Mutations in a nanobody designed against an ArnR1-like winged helix-turn-helix protein

The target is an ArnR1-like winged helix-turn-helix domain-containing protein from Candidatus Woesearchaeota archaeon.

Target sequence: MKEAFKATILEFLLKKNCIGGAHTPLDRVKSCIELHSKQDKKEFEQALDELVKENWVISASKRTGKGTDTHLSLNPRTLNQISEYLRTH

Starting nanobody, numbered sequentially along the chain: QVQLQESGGGLVQAGGSLRLSCAASGRTSSIGGMGWFRQAPGKEREFVATIKWNDGKTYYTDSVKGRFTISRDNAKNTVYLQMNSLKPDDTAVYYCAALRLTIKDVKDAEDYSYWGQGTQVTVSS

Co-folded model of the target and the binder:
């Protein structure tokens, strides 16, 4: 399940061209996914944490009309690694 | 990685029926849903029907409602599209598609991670 969450986050960001300075709200990524259980929500957060730790995903706080919100983009330096990951997952 | 294999396409007269099948293999434990898209010559690929894994709910494009039924084999990672009252306008290549995770809006082809090679359905008048 965690590998499916990692692949889904990466594919969403890649398909929406959210790379480098082009980011999207985390809530938008989450809104496309049905996280049904507490365990699913935990595994999603672990998957995101891993992608940030691997430096594949850039996580930044952005000011919005509703306060501060997390935004995500792909690290352009890791696009080859991301593409290979998606090919095998 | 998931592999999808369609079957059941062919030539049928208008008013007839066909049943398409799609079998998933590989890493199927994380499939969130499966469905069908179609592409007629000179047209964009369009959503036909999907069934979500989490709740079994089905979704259809308006032009096939009441004529097509998507179903899932509970024991297998296989979906079926029963196509009744076929019209020449249903002529297309039908593609099976699968989601890694259950998502809220199933009608956008860009959200599907796995695709079959397609099967031709031809409806003659």
């Amino acid at each position: 399940m965690k590998e499916a969450f990692k692949a889904t986050i990466l594919e969403f960001l890649l398909k929406k061209n959210c790379i480098g300075g082009a980011h999207t709200p985390l809530d938008r990524v989450k809104s496309c996914i049905e996280l049904h259980s507490k365990q699913d929500k935990k595994e999603f957060e672990q998957a995101l944490d891993e992608l940030v730790k691997e430096n594949w995903v850039i996580s930044a706080s952005k000011r919005t009309g509703k306060g501060t919100d997390t935004h995500l983009s792909l690290n352009p330096r890791t696009l080859n690694q991301i593409s290979e990951y998606l090919r095998t997952h | 990685q998931v592999q999808l294999q369609e079957s059941g396409g062919g030539l049928v007269q208008a008013g007839g029926s066909l049943r398409l099948s799609c079998a998933a293999s590989g890493r199927t434990s994380s499939i969130g849903g499966m469905g069908w898209f179609r592409q007629a010559p000179g047209k964009e690929r369009e959503f036909v029907a999907t069934i979500k894994w989490n709740d079994g709910k089905t979704y259809y494009t308006d032009s096939v409602k009441g004529r097509f039924t998507i179903s899932r084999d509970n024991a297998k990672n296989t979906v079926y599209l029963q196509m009744n009252s076929l019209k020449p306008d249903d002529t297309a290549v039908y593609y099976c598609a699968a989601l890694r995770l259950t998502i809220k809006d199933v009608k956008d082809a860009e959200d599907y991670s796995y695709w079959g090679q397609g099967t031709q359905v031809t409806v003659s008048s």

All structures and binding effects described here are computed predictions, not measurements.

(1) The binder mutation p.Thr102Ala, in CDR3, scores about level with the starting design, which stays the baseline. Neither has a reliably predicted binding pose, so the effect of removing threonine's hydroxyl and branching cannot be traced to contacts.

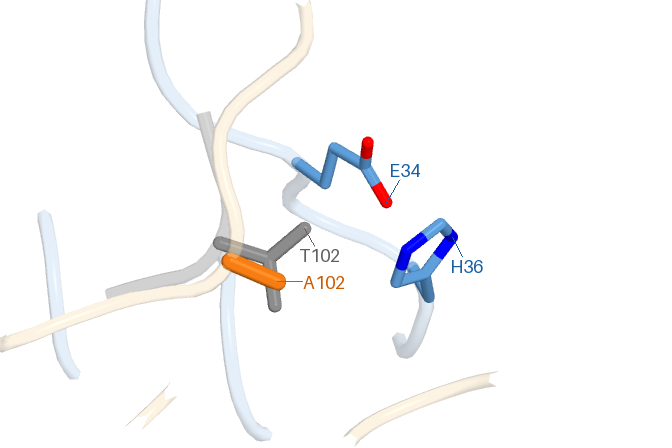
The p.Thr102Ala site with target Glu34 and His36, showing the old side chain in gray, the new one in orange and target residues in blue. The close-ups each come from a single predicted structure, whose polar contacts are dashed; some don't hold up in repeat predictions, and the text doesn't count them.

(2) Combining p.Asn54Asp in CDR2 with p.Ile103Ala in CDR3 gives a mutant that ranks worse. One adds a negative charge and the other trims a hydrophobic side chain. The pose is still uncertain, and their effects cannot be separated.

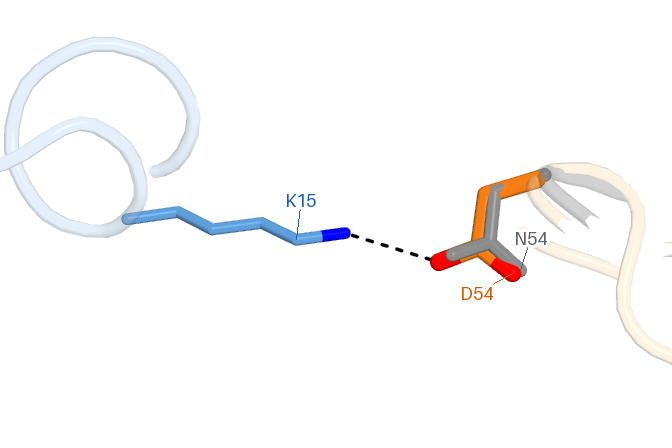
The p.Asn54Asp site with target Lys15, the old binder overlaid on the new pose.

(3) The CDR3 pair p.Lys104Tyr and p.Tyr114Ile scores below the baseline. An aromatic ring replaces a positive charge, while another ring gives way to a branched aliphatic group. No dependable interface emerges to explain the drop.

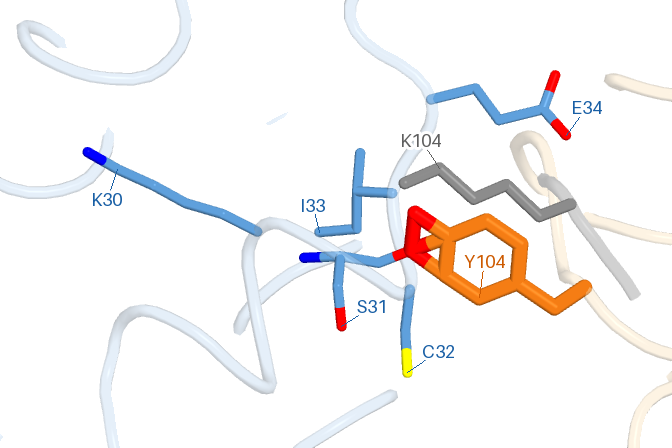
The p.Lys104Tyr site with target Lys30, Ser31, Cys32, Ile33 and Glu34.

(4) With p.Lys52Tyr in CDR2 and p.Lys104Leu in CDR3, the design ranks worse. Both remove positive charge, but the binder's placement remains too uncertain to tie the result to either lysine.

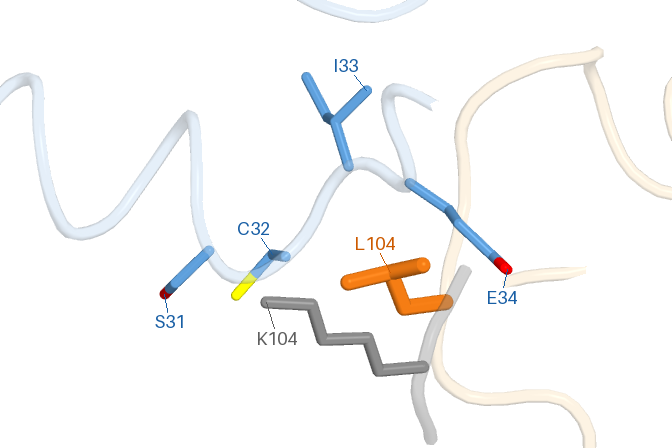
The p.Lys104Leu site with target Ser31, Cys32, Ile33 and Glu34.

(5) The mutant carrying p.Arg27Tyr in CDR1 and p.Arg100Ser in CDR3 scores below the baseline. Each mutation removes a long, charged side chain able to donate hydrogen bonds. Its contacts cannot be assigned with confidence.

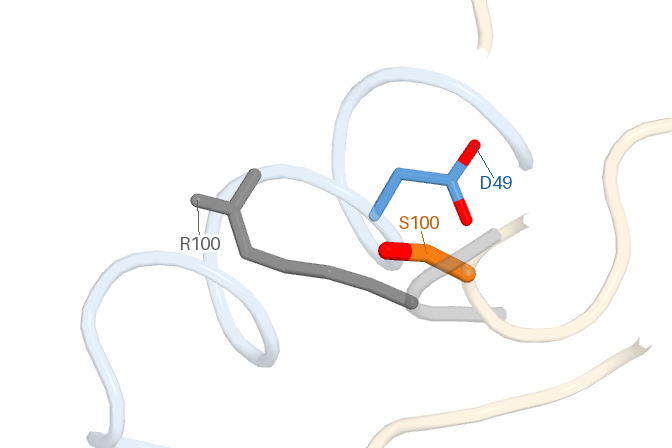
The p.Arg100Ser site with target Asp49, the old binder overlaid on the new pose.

(6) The adjacent CDR3 mutations p.Tyr112Phe and p.Ser113Tyr rank worse together. The first deletes a hydroxyl and the second greatly enlarges a small polar residue, with no settled pose to show which matters.

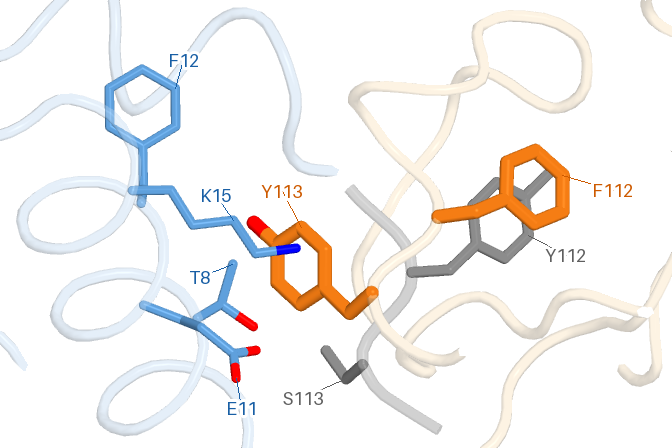
The p.Tyr112Phe and p.Ser113Tyr sites with target Thr8, Glu11, Phe12 and Lys15.

(7) Pairing p.Lys104Glu with p.Tyr114Met in CDR3 yields a score below the baseline. The charge at 104 is reversed, and the ring at 114 becomes a flexible chain. The binding geometry is again unresolved.

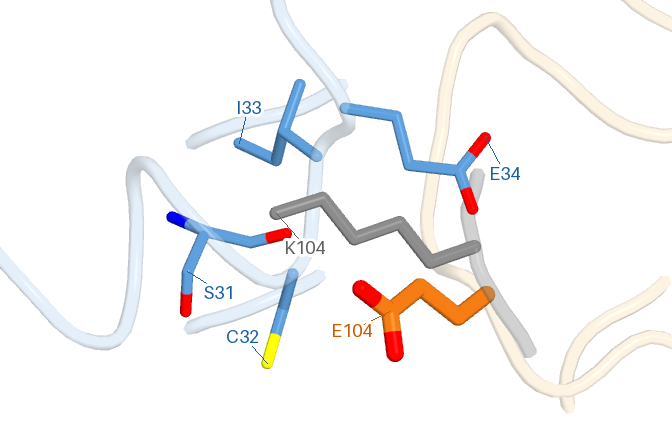
The p.Lys104Glu site with target Ser31, Cys32, Ile33 and Glu34.

(8) With p.Arg27Ser and p.Arg100Asn, the binder ranks worse. Short, neutral polar residues thus fail to stand in for this pair of arginines, although no trustworthy pose shows why.

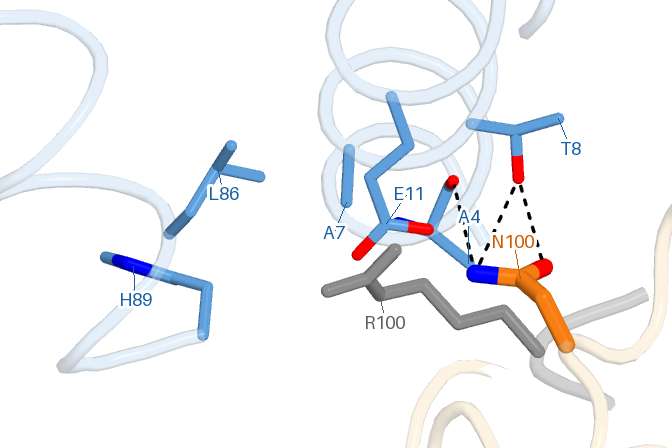
The p.Arg100Asn site with target Ala4, Ala7, Thr8, Glu11, Leu86 and His89.

(9) The combination of p.Asn54Asp and p.Arg100Lys scores below the baseline. Lysine keeps the charge at 100 but lacks arginine's flat guanidinium group. The pose stays ambiguous, and the aspartate could equally be responsible.

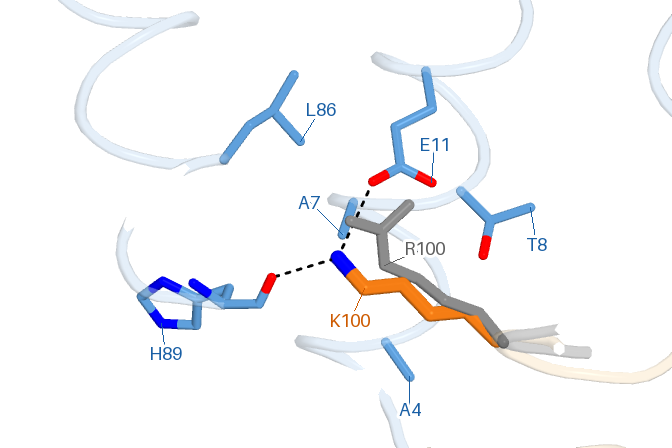
The p.Arg100Lys site with target Ala4, Ala7, Thr8, Glu11, Leu86 and His89.

(10) The mutations p.Arg100Lys and p.Ile103Leu together rank worse, and the starting design remains the baseline. Both are conservative, which hints that side-chain shape matters in CDR3, but there are no reliable contacts to confirm this.

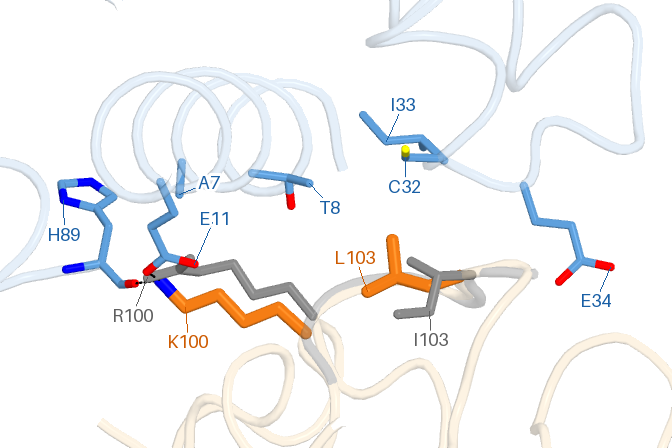
The p.Arg100Lys and p.Ile103Leu sites with target Ala7, Thr8, Glu11, Cys32, Ile33, Glu34 and His89.

(11) The CDR3 pair p.Thr102Gly and p.Glu110Ile scores above the baseline and replaces it. A confident pose now appears. Binder Gly102 forms a backbone-to-backbone hydrogen bond with Glu34 in a target loop, and the backbone of binder Ile110 bonds to the target's helical Lys15. Glycine may allow a close approach or a backbone conformation that threonine and alanine disfavor. The contacts suggest no role for the isoleucine side chain, and neither mutation can be credited alone.

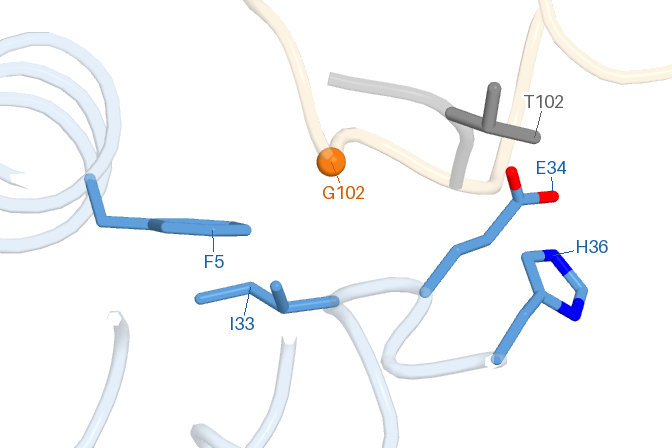
The p.Thr102Gly site with target Phe5, Ile33, Glu34 and His36.

(12) Adding p.Ser30His in CDR1 makes the design rank better, and this mutant becomes the baseline. Serine only grazes target Ala4 and His89, whereas histidine packs against Glu3 and Ala4 in the target's first helix. The larger ring probably covers surface that serine is too short to reach.

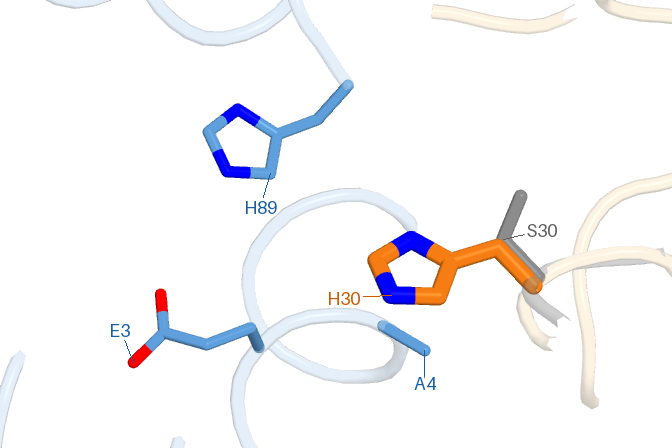
The p.Ser30His site with target Glu3, Ala4 and His89.

(13) The CDR3 mutations p.Gly102Ala and p.Ile103Pro score far below the baseline and are discarded. Position 102 loses its backbone bond to target Glu34, keeping only marginal contact. Position 103 no longer packs against target Thr8 and merely brushes Cys32 and Glu34. The disruption spreads: binder Asn54 loses its packing with target His36, Arg100 its packing with Glu11, and Leu101 its backbone bond to Thr8. Both mutations restrict backbone freedom, so either or both may force the loop out of its fitted shape.

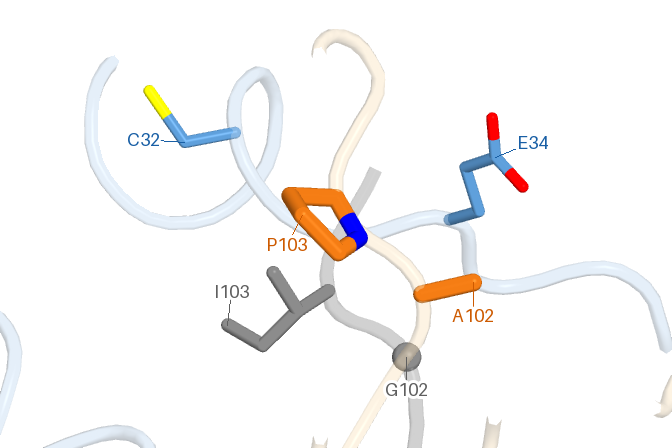
The p.Gly102Ala and p.Ile103Pro sites with target Cys32 and Glu34, the old binder overlaid on the new pose.

(14) With p.Leu101Pro and p.Tyr114Phe in CDR3, the mutant ranks better and is the new baseline. Like leucine, proline packs against target Met1, Ala4 and Phe5 and keeps a backbone hydrogen bond to Thr8. Phenylalanine gives up tyrosine's packing with target His89 and its hydrogen bond to that residue's backbone, leaving only slight contact. Elsewhere, binder His30 gains a bond to the His89 backbone but stops packing against Glu3, and binder Arg100 gains packing with Thr8. Hydrogen bonds from binder Asn54 to target Glu34 and from binder Lys104 to the target Ser31 backbone disappear. These mixed changes do not clearly explain the gain. Proline may stiffen the loop in a suitable shape, but its effect is not isolated.

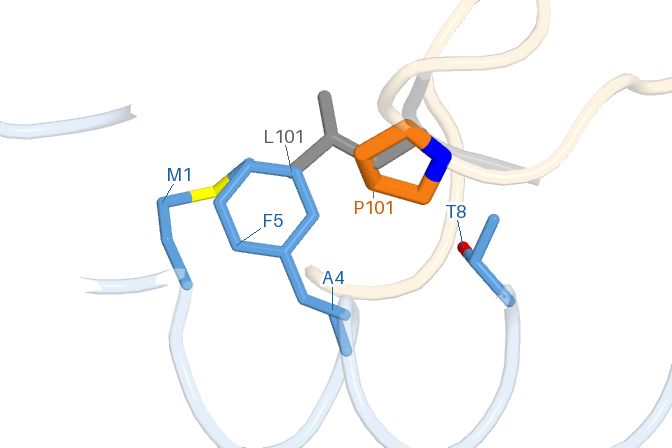
The p.Leu101Pro site with target Met1, Ala4, Phe5 and Thr8.

(15) The CDR1 pair p.Arg27Thr and p.Ser29Tyr scores far below the baseline and is dropped. Arginine hydrogen-bonds to the backbone of target Thr88 and packs against His89, while threonine makes no lasting contact. Serine at 29 skims target Ala4, and the much larger tyrosine only skims Met1, Glu3, Ala4 and His89. Binder Lys104 regains its bond to the Ser31 backbone. Losing arginine's reach is a plausible cause, though tyrosine's bulk may contribute.

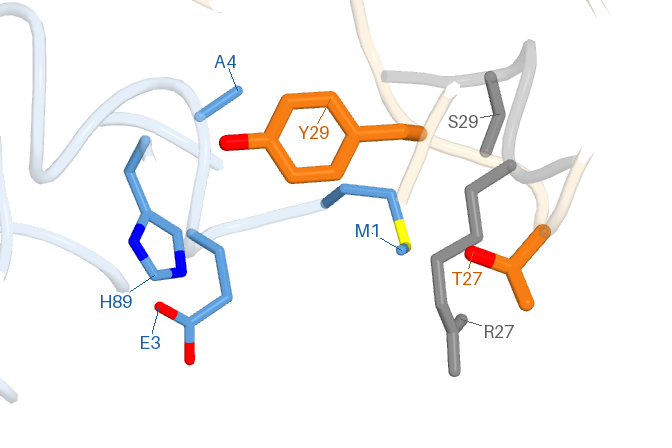
The p.Arg27Thr and p.Ser29Tyr sites with target Met1, Glu3, Ala4 and His89, the old binder overlaid on the new pose.

(16) On its own, p.Arg100Thr in CDR3 ranks far worse, leaving the baseline unchanged. Arginine lies against target Ala7, Thr8 and Glu11, forms a salt bridge with Glu11 and hydrogen-bonds to the His89 backbone. With threonine, no confident pose remains. Arginine's length and charged tip apparently anchor the binder between the first helix and the C-terminus, consistent with the lower ranks of mutants carrying serine, asparagine or lysine here.

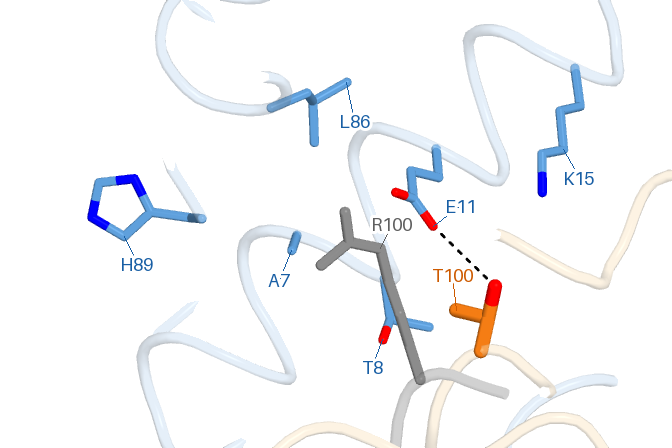
The p.Arg100Thr site with target Ala7, Thr8, Glu11, Lys15, Leu86 and His89.

The best design is mutant 14, which carries p.Ser30His, p.Leu101Pro, p.Thr102Gly, p.Glu110Ile and p.Tyr114Phe. It ranks far better than the starting design, and its predicted interface is confident.

Best design: QVQLQESGGGLVQAGGSLRLSCAASGRTSHIGGMGWFRQAPGKEREFVATIKWNDGKTYYTDSVKGRFTISRDNAKNTVYLQMNSLKPDDTAVYYCAALRPGIKDVKDAIDYSFWGQGTQVTVSS

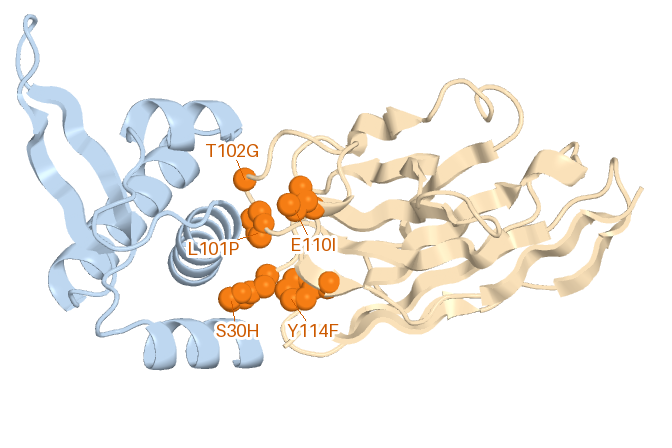
The whole final complex, with the target in pale blue, the binder in pale orange and side chains that differ from the start as orange spheres.

Against this target, the predictions favor a binder that covers the first helix and reaches both the Cys32–His36 stretch and the C-terminus. Along the helix, the clearest requirement is binder Arg100, paired with target Glu11. Nonpolar residues at 101 and 103 supply packing, proline against Met1, Ala4 and Phe5 and isoleucine against Thr8. Binder Ser113 hydrogen-bonds to Glu11, and the backbone at 110 and 112 bonds to Lys15.

At the Cys32–His36 stretch, the models favor glycine at binder position 102 and backbone pairing of Gly102 with Glu34 and Lys104 with Cys32. From CDR2, Lys52 forms a salt bridge with Glu34, and Asn54 and Asp55 lie against His36. Near the target's C-terminus, they favor the long Arg27 and a histidine at 30 that spans Ala4 and His89, while framework Gln1 bonds to the backbone of Arg87 and Thr88.

The predictions argue most directly against shortening Arg100. On the evidence of paired mutations only, they also disfavor replacing Arg27 or Lys104, adding bulk at 29 or 113, and constraining the backbone at 102 and 103.